Mutating an antibody Fv against a Poribacteria aspartic protease

A phenylalanine on a helix, with an acidic neighbour beside it and a tyrosine one turn away, marked the site addressed on the clan AA aspartic protease of Poribacteria bacterium. Nearby lay strands bearing both charged and aliphatic side chains, and a polar loop with adjacent aspartate and lysine residues.

Target sequence: MWNTIMITGKIRDERVAIIEIEVLGLNQRAKIEATVDTGFTGYLTLPEFLIDYLSLPQIGTRHTIIAHGSAVLLELYLAKVIWHGKERDIEILQTDKQPLIGMSLLRGSRLKDPELLEIGLCQD

Starting Fv: VH: QVQLQETGGGLVQPGASMKLSCKASGFDFFTTSKYWVRQRPGQGLEWVAWIRPGVSDHDYNDKVKGRATITRDTSSNTAYLQMSSLTSEDTAVYYCARSKTYLDYWGQGTTVTVSS VL: DIVLTQTPLTLPVSPGQRATISCRASQSDVFFVIIPLQWYQQKPGQPPKLLVYWARKLSSGVPARFSGSGSGTDFTLTIHPVEPEDFATYFCQQQGFTPYTFGGGTKLEIK

Predicted complex (target, then binder):
Amino acid sequence: MWNTIMITGKIRDERVAIIEIEVLGLNQRAKIEATVDTGFTGYLTLPEFLIDYLSLPQIGTRHTIIAHGSAVLLELYLAKVIWHGKERDIEILQTDKQPLIGMSLLRGSRLKDPELLEIGLCQD
Amino acid sequence: QVQLQETGGGLVQPGASMKLSCKASGFDFFTTSKYWVRQRPGQGLEWVAWIRPGVSDHDYNDKVKGRATITRDTSSNTAYLQMSSLTSEDTAVYYCARSKTYLDYWGQGTTVTVSS
Amino acid sequence: DIVLTQTPLTLPVSPGQRATISCRASQSDVFFVIIPLQWYQQKPGQPPKLLVYWARKLSSGVPARFSGSGSGTDFTLTIHPVEPEDFATYFCQQQGFTPYTFGGGTKLEIK
């Protein structure tokens, strides 16, 4: 078992921040790559195959704003993720586009080393 | 019986528009995404667009973005693909497929030929 | 876009033999326990038919002589033993990110 609170990832093509995140469903879990998108205000988006694999419960729909500033209606699901070594309840928006991590999940964290894409918990 | 039936293909002039239909039956139209995938003569498969009928979420391949519109009519269990400004590069068999988590059932396809 | 490169383009085999078809992804952008990579069979004049989903799982009704394997950027479809009805074109497909992409195909031919 691993007790680090540091989250690490990579920068692809020198411009796109990607981190690995573990998502916990009813009886299954999955590690995924997600792109950090500061223009996305939610927590995390997931494609349908992961929502089905993880058996995530739908809790409604939500209008949300993602790239280009336009609202889009998306299905809303509930999940847990491992964030800084601890389980955290979050909301998932379903889209079959690339997974995004948004500002709701990043709140309370800061970038500690931009060259290594290390994200620490803001406990100070 | 899961069924997907594409219609709307045929011979089309360059620069014209087309509207393809995919009528679905035998499964829950509302909760499955519909995909359009095309196959140009002698070539591989290329995703064109998808739509999620319950919430109207959708996306397009960049090659058709700006001239393609994917829609649906939930009362008739039908998905539509409309494309304008057709060129010879759009000549293909157009398949409709459903996806719960992967493309597990495909229609027979409808052939679009854009004359040169 | 993720490019899927299939090798070989054409694979001549005799019935009863083993066929191994490779699919290589241009990037390993997906860290899933479940890998959204599929294999399809297509015969002339027919739509593709799903054989394998999530890299390794057989679709319902697909014979056990088909198997999928691989991770990261390298995936294989194995057919053993090859039966006469297996001569067809095989495509891999990734469904992790849009645009979803397909490999260029491998034609399995009778030797």

HC and LC denote the antibody's heavy and light chains, each numbered sequentially rather than by an antibody convention; residues with neither label belong to the target. All structures and binding outcomes described here were computed, and none was measured. A script chose the mutations, and each candidate was built on and compared with the current lead, initially the starting Fv.

1. The first candidate combined HC Gly54Ile in CDR-H2 with LC Ile34Pro in CDR-L1. The glycine had made no lasting target contact, while LC Ile34 had rested against Phe49 and Tyr53 on the helix. The candidate was predicted to bind more tightly and became the current lead. HC Ile54 now lay against Glu75, and LC Pro34 kept both aromatic contacts. The added side chain may have buried more surface, or proline may have stiffened its loop, but the two effects could not be separated.

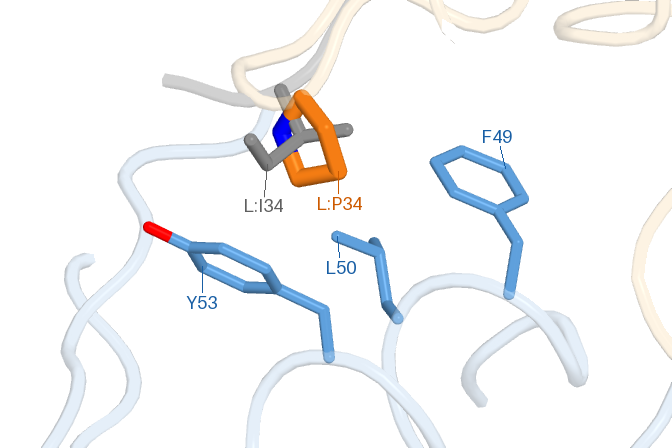
LC Ile34Pro, with the old side chain in gray, the new one in orange, and target residues Phe49, Leu50 and Tyr53 in blue. Here and below, any dashes link polar atoms that lie close in one sampled model; some don't hold up in repeat predictions, and the text doesn't count them.

2. HC Asp59Trp replaced a CDR-H2 residue that lay against Lys97, and LC Val30Asp replaced a CDR-L1 residue with no regular partner. Binding was predicted to be far weaker, and both mutations were dropped. LC Asp30 formed a salt bridge with Arg12, but the tryptophan found no stable contact. HC Arg52 also gave up its salt bridge to Glu75 and hydrogen bond to Gln94 while gaining a bridge to Asp96. The new ion pairs apparently did not make up for the disturbance around CDR-H2.

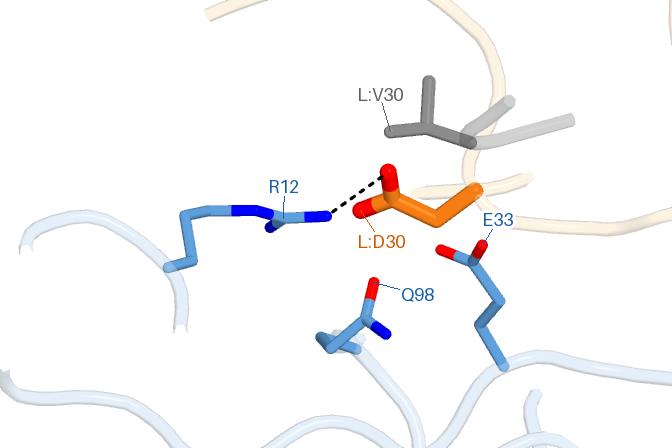
LC Val30Asp beside target residues Arg12, Glu33 and Gln98.

3. HC Lys100Met in CDR-H3 was paired with LC Phe97Ile in CDR-L3. The lysine had only grazed Glu48, and the phenylalanine had leaned on Gln98. This candidate was predicted to bind far more weakly and was set aside. Its placement on the target was too uncertain for contacts to be read. Losing a positive charge near Glu48, or a broad ring against Gln98, may have contributed.

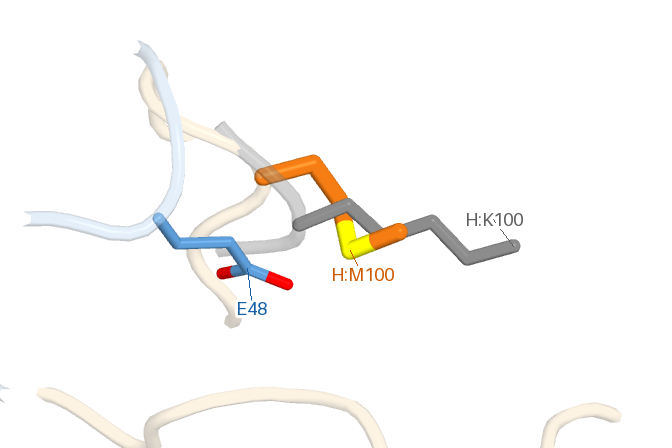
HC Lys100Met near target Glu48, with the variant overlaid on the earlier design's pose.

4. HC Ser33Gly removed a CDR-H1 side chain in marginal contact with Asp96, while LC Pro34Arg replaced the proline against Phe49 and Tyr53. Much weaker binding was predicted, leaving the current lead in place. No reliable pose emerged. A long, charged arginine plausibly suited the aromatic patch less well than isoleucine or proline, although glycine could also have loosened CDR-H1.

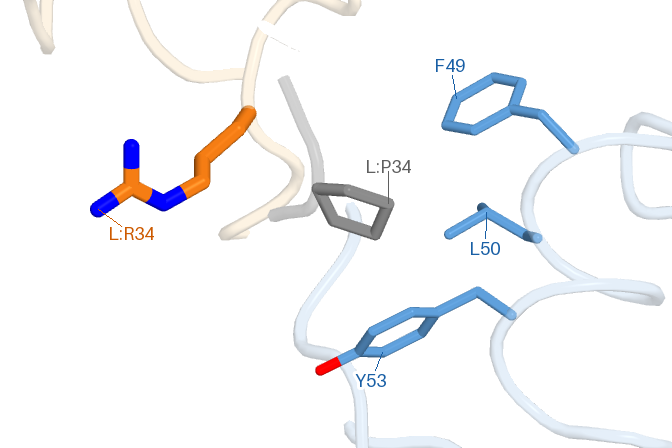
LC Pro34Arg superimposed on the earlier design's pose, with target Phe49, Leu50 and Tyr53.

5. Next came HC Asp57Glu and HC Lys100Ser. In the current lead, HC Asp57 of CDR-H2 touched Leu74, hydrogen-bonded to Thr95 and formed a salt bridge with Lys97; HC Lys100 brushed Glu48. The pair was predicted to bind far more weakly and was not kept. The complex could not be modelled with confidence. Glutamate preserves charge but adds a methylene, which may have misplaced the carboxylate, though the loss of the lysine could equally have been responsible.

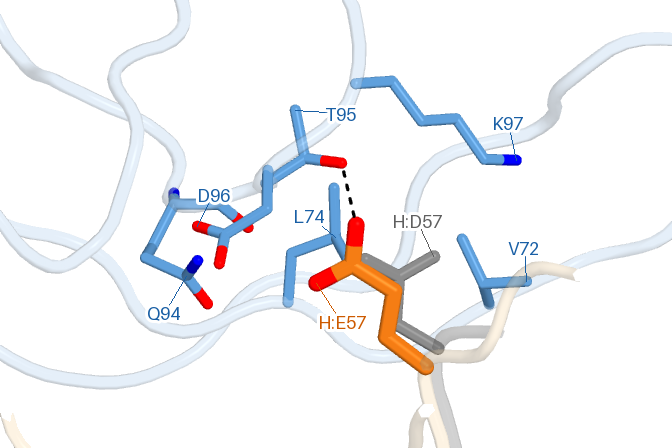
HC Asp57Glu among target residues including Leu74, Thr95 and Lys97.

6. HC Tyr35Ile removed a CDR-H1 hydrogen bond to Asp96, and HC Asp57Val replaced the partner of Leu74, Thr95 and Lys97. This candidate was predicted to bind more weakly, so the current lead stood. The isoleucine made no persistent contact and the valine scarcely reached Leu73. HC Val55 gained packing against Thr61 and Glu75, but this probably could not replace the polar bonds to the target loop, which aliphatic side chains cannot form.

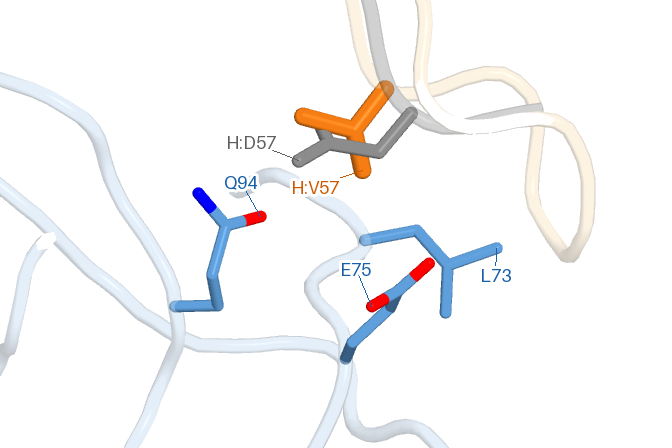
HC Asp57Val with target Leu73, Glu75 and Gln94, the old binder overlaid on the new pose.

7. HC Arg52Leu in CDR-H2 accompanied HC Thr101Leu in CDR-H3. The arginine had formed salt bridges with Glu48 and Glu75 and a hydrogen bond with Gln94, while the threonine had sat against Glu48 and Phe49. Predicted binding weakened sharply, and neither mutation was retained. There was no dependable structure to inspect, but leucine at HC position 52 would presumably have left the glutamates without their positive partner.

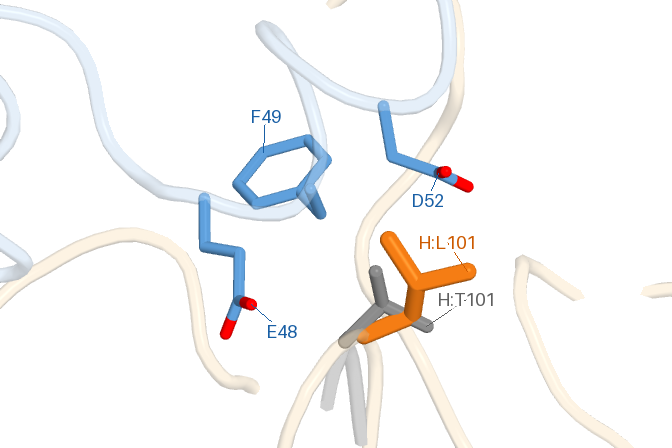
HC Thr101Leu placed on the earlier design's pose, near target Glu48, Phe49 and Asp52.

8. Two CDR-H2 side chains were lengthened by HC Val55Leu and HC Asp59Gln. The valine had contacted Leu73 and Leu74, and the aspartate Lys97. The candidate was predicted to bind far more weakly and was discarded. Its pose remained unresolved, so crowding by leucine and loss of negative charge near Lys97 were only possible explanations. The latter would also fit candidate 2.

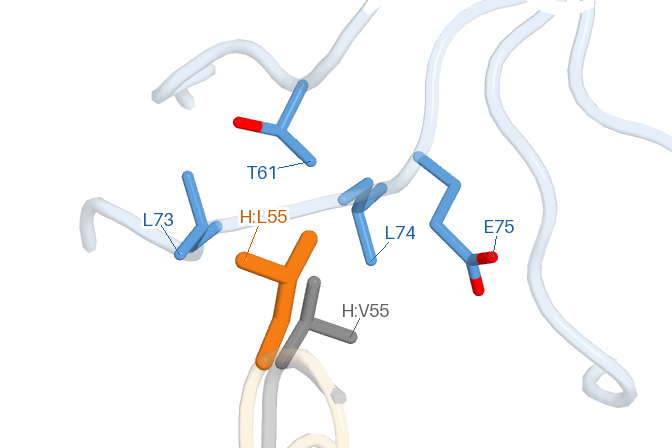
HC Val55Leu overlaid on the earlier design's pose, with target Thr61, Leu73, Leu74 and Glu75.

9. HC Arg52Leu appeared again, now with LC Tyr100Arg in CDR-L3. The original arginine had engaged Glu48, Glu75 and Gln94, and the tyrosine had hydrogen-bonded to the backbone of Asp96. Far weaker binding was predicted, and the current lead was unchanged. No convincing pose was found. The mutation shared with candidate 7 cast suspicion on the loss of HC Arg52, without isolating it.

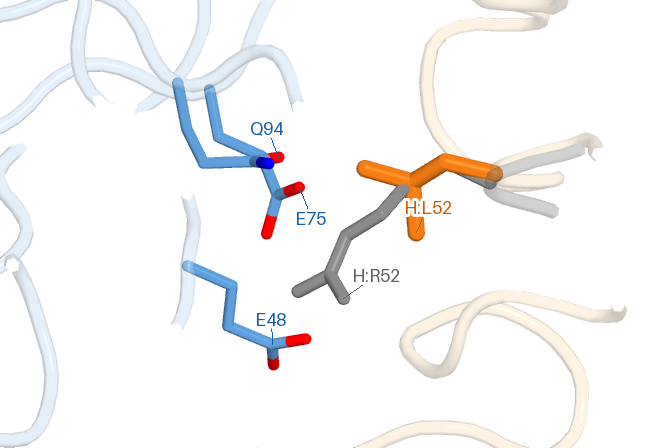
HC Arg52Leu on the earlier design's pose, beside target Glu48, Glu75 and Gln94.

10. HC Asp57Arg reversed the charge of the residue contacting Leu74, Thr95 and Lys97, and LC Pro34Arg altered the residue facing Phe49 and Tyr53. This candidate was predicted to bind much more weakly and was rejected. HC Arg57 still touched Leu74 and paired with Asp96, but the bonds to Thr95 and Lys97 were gone. LC Arg34 settled on nothing, and HC Thr101 lost Phe49, although LC Phe31 gained it. The fit to both loop and helix had probably suffered.

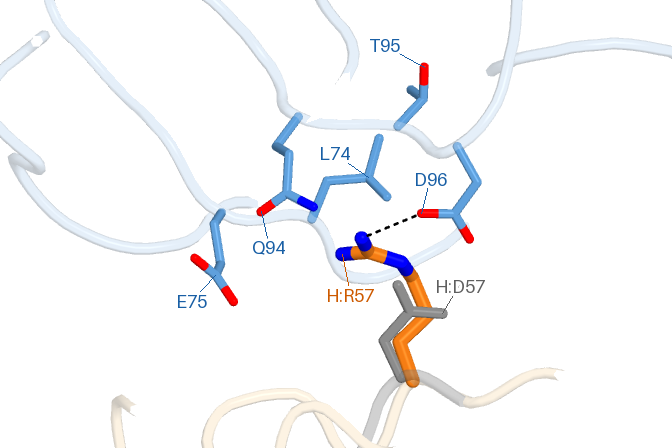
HC Asp57Arg with target residues including Leu74, Thr95 and Asp96, the old binder superimposed on the new pose.

11. Threonine entered both chains through HC Arg52Thr and LC Val33Thr. The arginine had held Glu48, Glu75 and Gln94, whereas the CDR-L1 valine had only skimmed Ala30, Lys31, Leu50 and Tyr53. The prediction was for far weaker binding, and the mutations were abandoned. No trustworthy contacts could be assigned. Like leucine, threonine lacks arginine's reach and charge, a likely common thread with candidates 7 and 9.

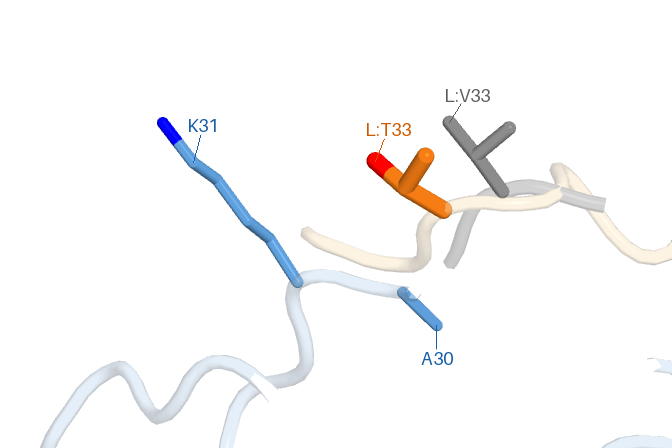
LC Val33Thr next to target Ala30 and Lys31.

12. HC Ser33Asn was combined with LC Thr98Ser in CDR-L3. Both original residues had lightly touched Asp96, and the threonine also Gln98. The candidate was predicted to bind more tightly and became the current lead. HC Asn33 hydrogen-bonded to Asp96, and LC Ser98 bonded to that residue's backbone through both its own backbone and its side chain. These bonds may have outweighed the packing lost between HC Ile54 and Glu75 and between HC Val55 and Leu74. Asparagine offered a donor with more reach than serine, whereas the glycine of candidate 4 had no side chain to offer.

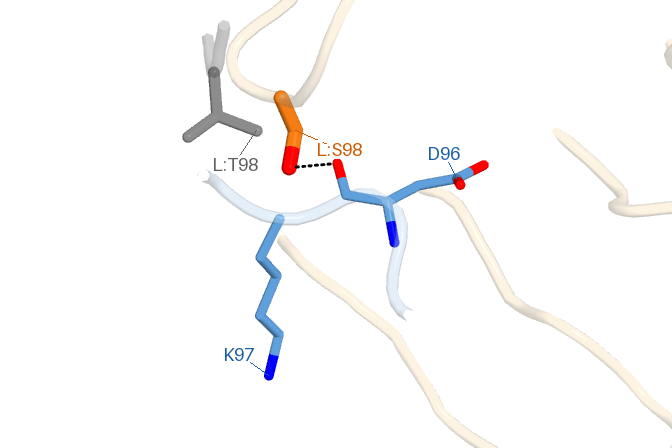
LC Thr98Ser beside target Asp96 and Lys97.

13. LC Asp29Phe in CDR-L1 came with LC Tyr100Asn. The aspartate had formed salt bridges with Lys10 and Arg12 but had also pressed against the like-charged Glu33; the tyrosine by now made only glancing contact with Asp96. Tighter binding was predicted, and both mutations passed into the current lead. Neither new side chain held a target contact, so any explanation was indirect. LC Phe31 now met Glu20, LC Phe32 met Glu33, and LC Val33 made a main-chain hydrogen bond with Lys31. Relief of charge repulsion may have let CDR-L1 settle along the strand.

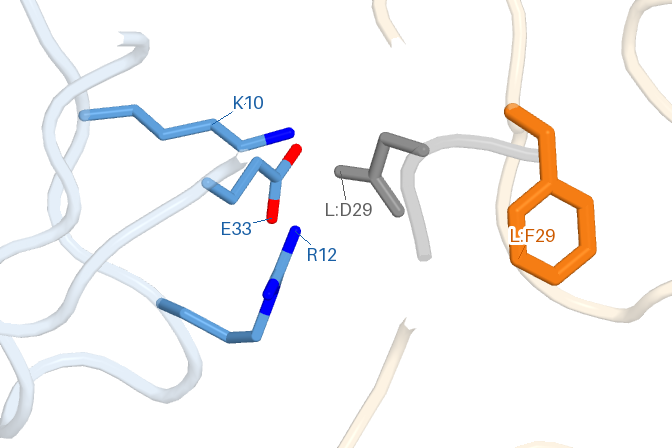
LC Asp29Phe with target Lys10, Arg12 and Glu33.

14. HC Asp57Ile was joined by LC Phe32Arg in CDR-L1. The aspartate had contacted Val72, Leu74, Thr95 and Lys97, and the phenylalanine had covered Ile32 and Glu33. This candidate was predicted to bind far more weakly and was not adopted. The Fv shifted on the target, with HC Ile57 against Glu75 and LC Arg32 forming salt bridges to Glu20 and Glu33, close to the like-charged Lys10. HC Asn33, HC Tyr35 and HC Trp50 all lost their hold on Asp96, which probably cost more than the new bridges supplied.

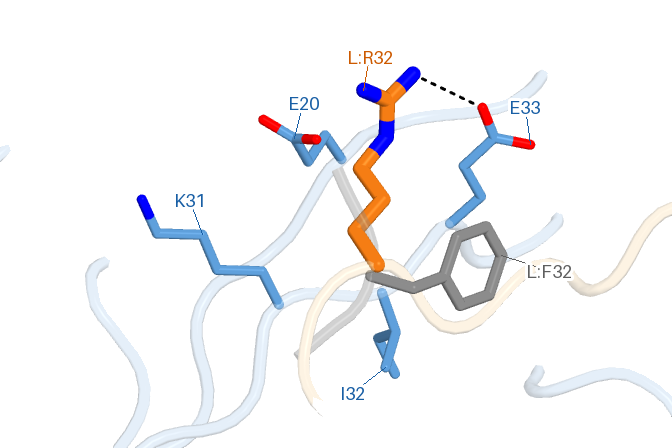
LC Phe32Arg among target Glu20, Lys31, Ile32 and Glu33.

Candidate 13 was the best design overall, predicted to bind far more tightly than the starting Fv, with a confidently modelled interface. It carried HC Ser33Asn, HC Gly54Ile, LC Asp29Phe, LC Ile34Pro, LC Thr98Ser and LC Tyr100Asn.

Final Fv: VH: QVQLQETGGGLVQPGASMKLSCKASGFDFFTTNKYWVRQRPGQGLEWVAWIRPIVSDHDYNDKVKGRATITRDTSSNTAYLQMSSLTSEDTAVYYCARSKTYLDYWGQGTTVTVSS VL: DIVLTQTPLTLPVSPGQRATISCRASQSFVFFVPIPLQWYQQKPGQPPKLLVYWARKLSSGVPARFSGSGSGTDFTLTIHPVEPEDFATYFCQQQGFSPNTFGGGTKLEIK

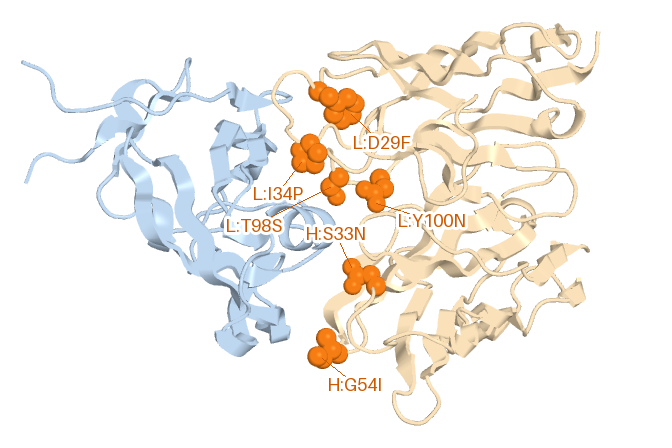
The whole final complex, with the target in pale blue, the binder in pale orange and the side chains that differ from the start as orange spheres.

Because mutations always came in pairs, the preferences of single positions remained inferences. In the heavy chain, the predictions favored a closely matched polar surface: hydrogen-bond donors at HC Asn33 and HC Tyr35 for Asp96, the ring of HC Trp50 over Asp96 and Lys97, the long cation of HC Arg52 for Glu48 and Glu75, and the short acids HC Asp57 and HC Asp59 near Lys97. In the light chain, they favored compact nonpolar residues, LC Pro34 and LC Pro36, against the helix bearing Phe49 and Tyr53, along with aromatic LC Phe31 and LC Phe32 on the strands and an uncharged residue at LC position 29.

The predictions went against every candidate that replaced HC Arg52, HC Asp57, HC Asp59 or HC Lys100, or that put arginine at LC position 34. New salt bridges brought no predicted gain when the existing heavy-chain contacts around the Asp96 loop were disrupted.